A minibinder against a Pseudonocardia DsrE family protein

Target, a DsrE family protein from Pseudonocardia: MSSDRPVRVVVQHDTIDRDAVRAVTNLLRALPGARVRLVLHGPAVLTSRADLTELDDLPPEAEVVACRTALRDRGIDPADLRPDVGTVPSGVAEVVQLQHDGWSYLRV

Starting binder: SEEELSEEERRELERLLKRLAAHARELEERYEEAGLEPPPFWDPEEKRKMQRYIRLIRSGRASRLSPEELEDFRRLAEKVINQ

This is the structural model for those sequences.
Amino acid sequence: MSSDRPVRVVVQHDTIDRDAVRAVTNLLRALPGARVRLVLHGPAVLTSRADLTELDDLPPEAEVVACRTALRDRGIDPADLRPDVGTVPSGVAEVVQLQHDGWSYLRV
Amino acid sequence: SEEELSEEERRELERLLKRLAAHARELEERYEEAGLEPPPFWDPEEKRKMQRYIRLIRSGRASRLSPEELEDFRRLAEKVINQ
């Protein structure tokens, strides 16, 4: 059995702050049931470290991934990441691929 | 009621968090080598609980977790580590 596709949103974020969490929270409040994937790239991948708090309040239904190129460029050891953050080879490629797959795009 | 965790117990929880993160990366690598996207480790309710457990453990406030919550944390972490 198939059902209507939920709204699917890829959120791109490249700054070190809590703005992505606020935006995702507001998005899910406005569009309950939406599938949201937060893609962290550039400096924002720092917030994927387990010892930082910017992502503490991210809604649990949101998926979050960090760009591995950006992590490597910044010397961030993958073992030091939050367990609830995934990784992808390239954040920009992820954003392009998801848009190709029909996801709506939001830059925060 | 809260009971004070021993220093050794706090260190064990912190070590478990680090093992969990490292194993999550290993799982990603295995799925990627197979050409697959890894499935979510936890459903949203489990993820919500883990986010709270991790926040308290990381901030040195694990004594605020009940014994039942600590057992639940270990169980949820081991679901990932034992894959």
């Amino acid at each position: 059995m198939s059902s209507d596709r939920p709204v699917r949103v890829v959120v791109q974020h490249d700054t070190i702050d809590r703005d992505a969490v606020r935006a995702v929270t507001n998005l899910l409040r406005a569009l309950p049931g939406a599938r949201v994937r937060l893609v962290l790239h550039g400096p924002a991948v720092l917030t994927s470290r387990a010892d930082l708090t910017e992502l503490d309040d991210l809604p649990p239904e949101a998926e979050v991934v960090a760009c591995r190129t950006a992590l490597r460029d910044r010397g961030i050891d993958p073992a030091d990441l939050r367990p609830d953050v995934g990784t992808v080879p390239s954040g920009v490629a992820e954003v392009v691929q998801l848009q190709h797959d029909g996801w709506s795009y939001l830059r925060v | 009621s809260e009971e004070e965790l021993s220093e050794e117990e706090r260190r064990e929880l912190e070590r478990l968090l680090k093992r969990l993160a490292a194993h999550a990366r290993e799982l990603e690598e295995r799925y990627e080598e197979a050409g697959l996207e890894p499935p979510p480790f936890w459903d949203p309710e489990e993820k919500r609980k883990m986010q709270r457990y991790i926040r308290l453990i990381r901030s040195g406030r694990a004594s605020r977790l009940s014994p039942e919550e600590l057992e639940d944390f270990r169980r949820l972490a081991e679901k990932v580590i034992n894959q």

All structures and binding changes described here are computed, not measured.

The first candidate is E37Q+R48H, and this binder should bind less avidly than the starting design. Binder Glu37 forms a salt bridge with target Arg37, which neutral glutamine reduces to a hydrogen bond. In the binder's second helix, Arg48 rests against target Pro60, whereas the shorter histidine only grazes that loop. Salt bridges to target Asp80 and Asp56 also disappear, so weaker charge pairing may be the cost. Neither change is kept.

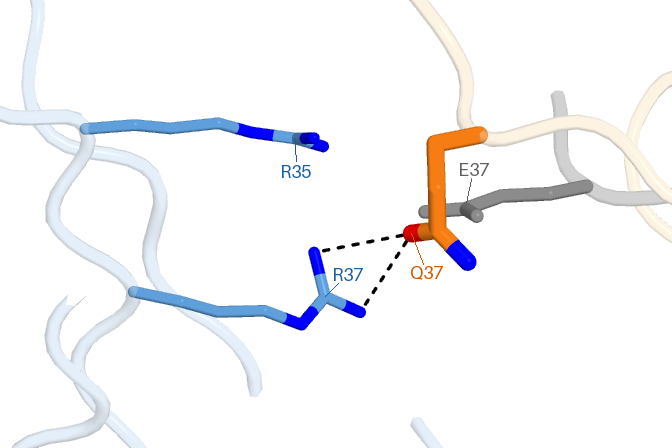
E37Q near target Arg35 and Arg37, with the old side chain gray, the new one orange and target residues blue. Only one of the repeated predictions is pictured each time, with dashes for its possible hydrogen bonds; only those that persist from model to model count as bonds in the text.

After A21W+K47R, predicted binding is sharply reduced. Ala21, in the binder's first helix, sits against target Ala79, and binder Lys47 hydrogen-bonds to the backbone of target Pro60 and Ala62. The candidate has no reliable placement, so its contacts are unknown. Tryptophan may be too bulky for alanine's space, though the arginine could also contribute.

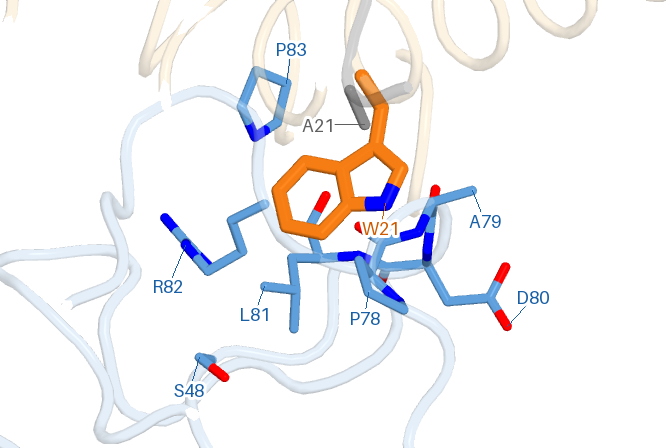
A21W laid onto the earlier pose, with target Pro78 through Pro83.

Where L20Q+R55F is made, modelled affinity falls steeply. Binder Leu20 covers target Pro83, and binder Arg55 engages both the charge and the backbone of target Asp56. No dependable complex emerges. Plausibly, glutamine is too polar for the proline ring and phenylalanine too nonpolar for the aspartate.

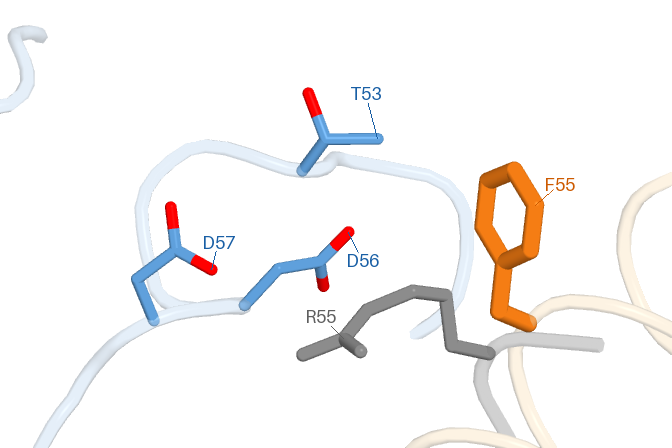
R55F near target Thr53, Asp56 and Asp57.

The way I read the prediction, A22Y+P44A is a loss for binding. Binder positions 22 and 44 only brush target Ala79 and Pro60, respectively, both before and after. Elsewhere, binder Arg58 loses its salt bridge to target Asp56 but also moves away from the like-charged target Arg82. The contacts offer no clear explanation.

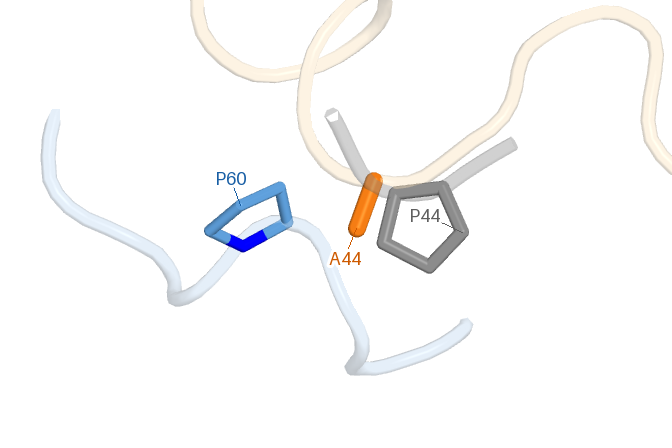
P44A beside target Pro60.

With K18F+L20Q, the binder's hold is expected to loosen greatly. Phenylalanine cannot replace binder Lys18's salt bridge to target Asp80, and glutamine again replaces the leucine on target Pro83. The model finds no convincing arrangement. L20Q is a suspect in both candidates that carry it, but is not tested alone.

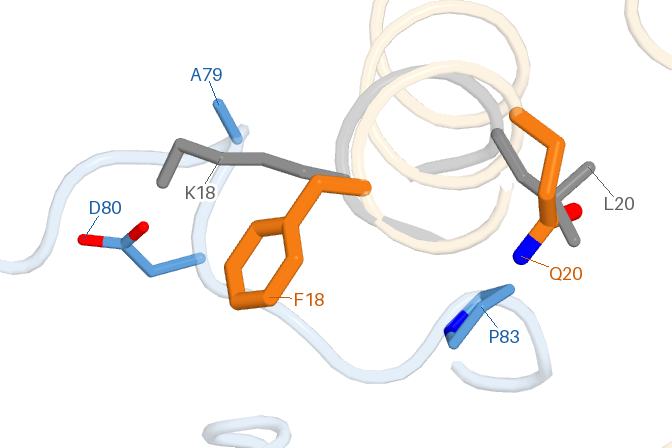
K18F+L20Q laid onto the earlier pose, with target Ala79, Asp80 and Pro83.

The binder with E32Y should bind more avidly than the running best, which is still the starting design. Binder Glu32 pairs with target Arg68. Tyrosine instead lies against target Val88 and Pro89 and hydrogen-bonds to the backbone of target Thr87. The binder shifts, bringing its Leu17 and Ala21 onto target Pro83 while losing salt bridges to target Asp80 and Arg37. The added nonpolar contact appears to outweigh the lost charge pairs. This becomes the running best.

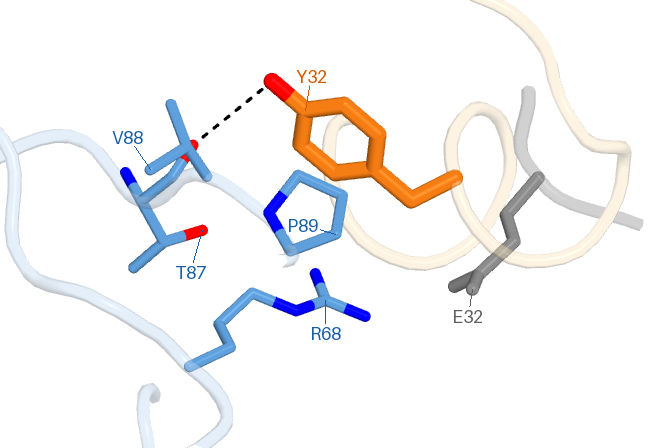
E32Y with target Arg68, Thr87, Val88 and Pro89, the old binder laid onto the new pose.

Predicted binding after R25Q+R55N is greatly improved. In the running best, binder Arg25 touches target Pro78 and bonds to the backbone of target Val85. Glutamine nestles against target Pro78, Leu81 and Thr87, hydrogen-bonding to the threonine. Binder Arg55 by now pairs with target Asp84 but lies close to the positive target Arg82. Asparagine instead hydrogen-bonds to that arginine and to the backbone of target Asp56. The binder shifts again, restoring its Lys18 bridge to target Asp80. Relief of repulsion probably helps, though the two changes cannot be separated. Both are carried forward.

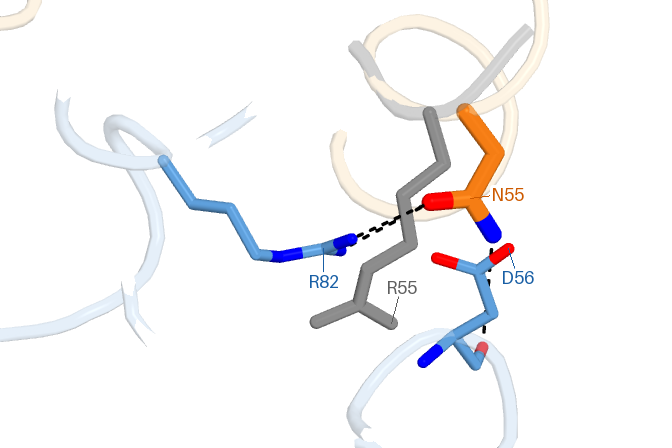
R55N with target Asp56 and Arg82, the old binder laid onto the new pose.

Where L17E+A21L is made, computed affinity drops far below the running best. Binder Leu17 and Ala21 both touch target Pro83, and the alanine also meets target Ala79. With no trustworthy structure, I can only infer that a charge suits this nonpolar patch poorly or that leucine crowds it.

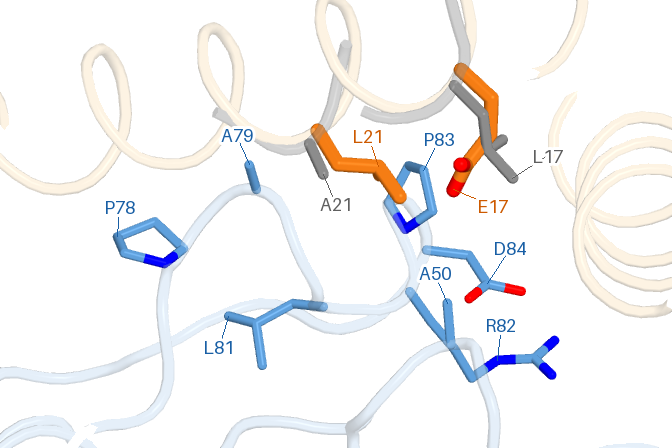
L17E+A21L laid onto the earlier pose, with target Ala50, Ala79 and Pro83 among the neighbors.

I read K18Q+Y32E as a predicted loss for binding. At binder position 18, the salt bridge to target Asp80 becomes a hydrogen bond, with some contact to target Ala79. Glutamate at binder position 32 regains target Arg68 and still touches Pro89, but gives up Val88. Binder Arg58 also loses backbone bonds to target Ala50 and Leu52. The result fits the earlier preference for tyrosine, although K18Q may share the cost.

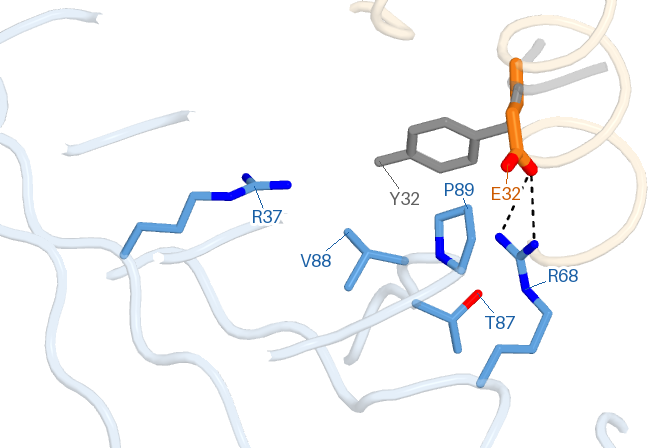
Y32E with target Arg68, Thr87, Val88 and Pro89.

Provided L17V+A21Q is present, the modelled hold loosens markedly. The binder cannot be placed with confidence. Its Val17 may be too short to reach target Pro83 as leucine does, and its Gln21 brings a longer, polar side chain to the spot where alanine meets target Ala79 and Pro83.

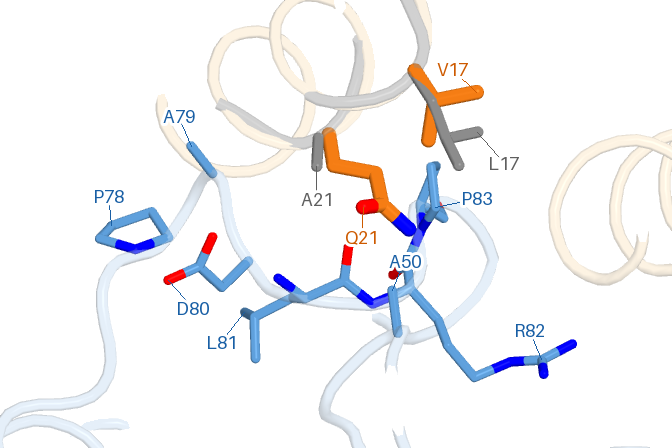
L17V+A21Q laid onto the earlier pose, with target Ala50 and Pro78 through Pro83.

The binder with L17F+W42M should bind far less avidly than the running best. Binder Leu17 touches target Pro83, and Trp42, in the binder's connecting loop, covers target Pro83 and Asp84. No credible complex is found. Both replacements are hydrophobic, which suggests that shape matters here as well.

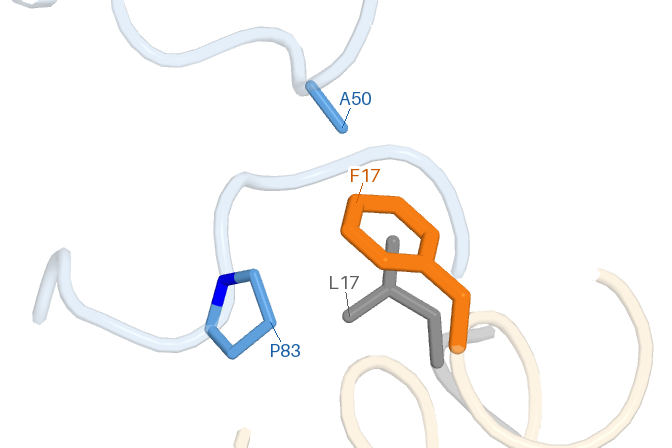
L17F beside target Ala50 and Pro83.

Binding after I54R+R58K is predicted to be much reduced. Binder Ile54 leans on target Pro83 and Asp84. Binder Arg58 pairs with target Asp56 and bonds to the backbone of target Ala50 and Leu52. The new arrangement is too uncertain to read. Arginine at 54 adds positive charge near target Arg82, and lysine at 58 may not reproduce arginine's spread of hydrogen bonds.

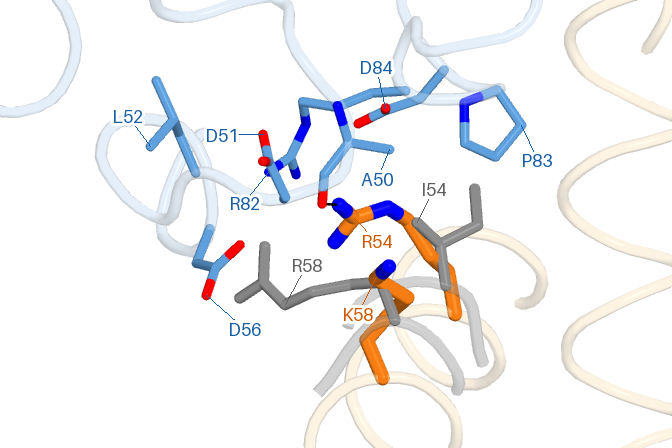
I54R+R58K with target Ala50, Leu52, Asp56, Arg82, Pro83 and Asp84.

Where Q25Y+E37R is made, predicted affinity climbs. Tyrosine at binder position 25 keeps glutamine's contacts with target Pro78, Leu81 and Thr87. It drops the hydrogen bond to Thr87 but adds packing and a backbone-mediated hydrogen bond with target Arg68. Binder Glu37, which has regained its bridge to target Arg37, becomes an arginine that pairs with target Glu94 despite the like charge nearby. The ring's broader coverage may drive the gain, but neither change is isolated. Both enter the running best.

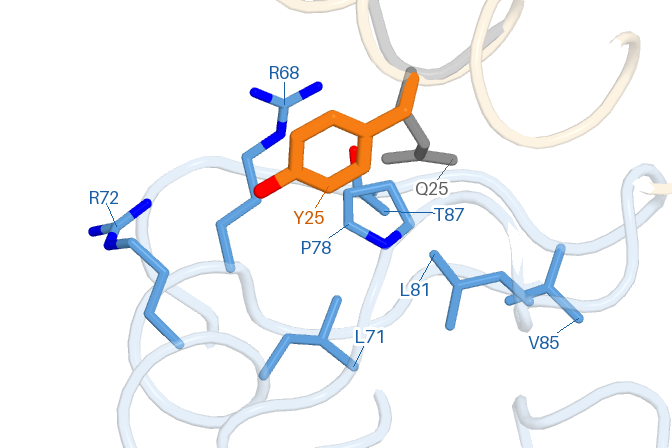
Q25Y with target Arg68, Pro78, Leu81 and Thr87.

As I see the prediction, A21Y+E28R is a large loss for binding. Binder Glu28 pairs with target Arg68 and hydrogen-bonds to both the side chain and backbone of target Thr87. Arginine would turn that attraction into repulsion, while tyrosine enlarges binder Ala21 against target Ala79 and Pro83. No reliable structure is available to tell these effects apart.

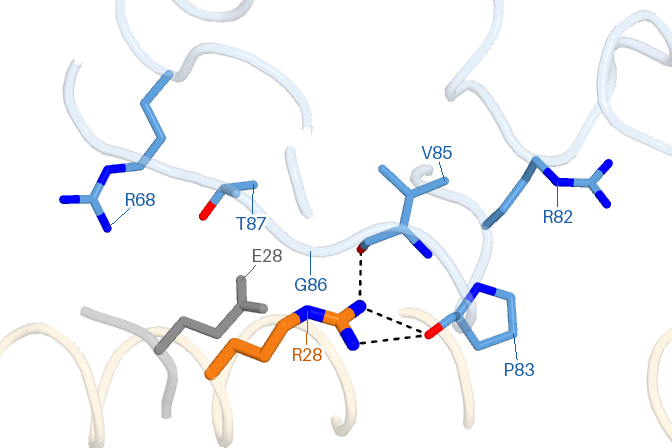
E28R with target Arg68, Gly86 and Thr87.

With Y25W, the binder's hold is expected to stay about the same. Tryptophan retains tyrosine's contacts and extends to target Leu71 and Arg72, while binder Ala21 loses touch with target Pro83. The site seems to accept either ring, with no net reward for extra size. Tyrosine stays.

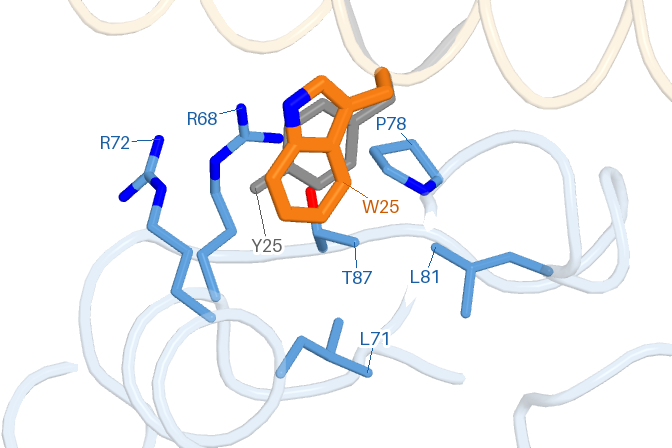
Y25W with target Arg68, Leu71, Arg72, Pro78, Leu81 and Thr87.

The binder with A21Y+R48L should bind much less avidly than the running best. Binder Leu48 touches target Pro60 as arginine does, and binder Tyr21 adds target Leu81 to alanine's contacts. However, binder Leu17 and Leu20 leave target Pro83, and binder Lys18 loses its bridge to target Asp80. The ring seems to prop this part of the first helix away from the target. That fits every enlargement of Ala21 tried, although each comes with a second change.

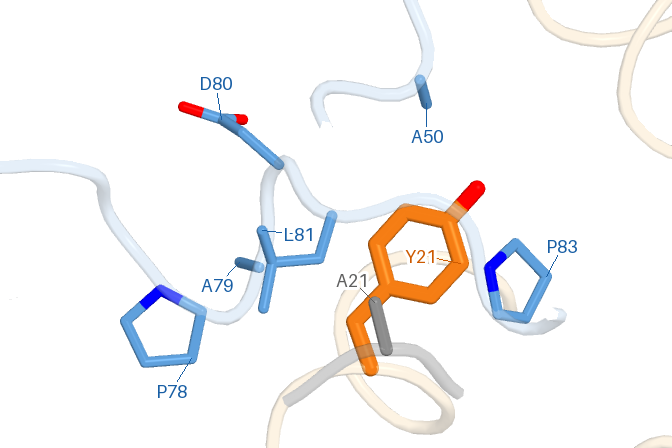
A21Y with target Ala79, Leu81 and Pro83.

The best design overall carries R25Y+E32Y+E37R+R55N relative to the start. It is predicted to bind far better, with a confidently modelled interface.

Final binder: SEEELSEEERRELERLLKRLAAHAYELEERYYEAGLRPPPFWDPEEKRKMQRYINLIRSGRASRLSPEELEDFRRLAEKVINQ

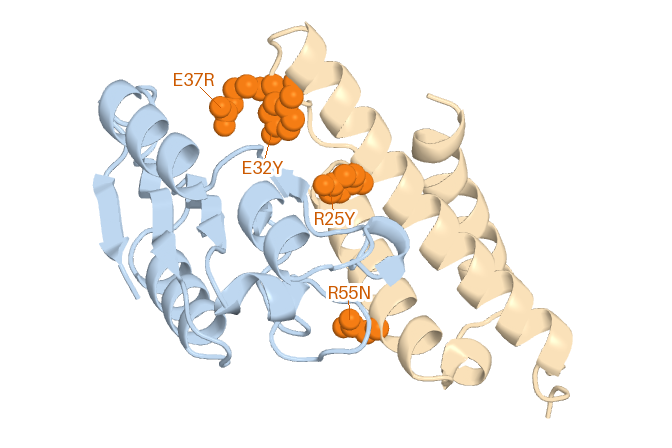
The whole final complex, with the target pale blue, the binder pale orange and side chains that differ from the start as orange spheres.

The predictions favor a close nonpolar fit around target Pro83, supplied by binder Leu17, Leu20, Trp42 and Ile54, with a small alanine at 21 against target Ala79. They favor tyrosine or tryptophan at binder position 25 over target Pro78, Leu81 and Thr87, and tyrosine at 32 over target Val88 and Pro89.

Around these contacts, the favored design matches the target's polar groups. Binder Lys18 meets target Asp80, binder Glu28 and Glu29 meet target Arg68, and binder Arg37 reaches target Glu94. On the second helix, binder Lys47 and Arg48 lie against target Pro60, a neutral Asn55 bonds to target Asp56 and Arg82, and binder Arg58 holds the target loop from Ala50 to Asp56.

The predictions argue against bulk at binder position 21, polar or differently shaped side chains around target Pro83, and positive charge at binder position 28. These cautions rest on paired changes, so they are less certain for any one residue than the single-change results at 25 and 32.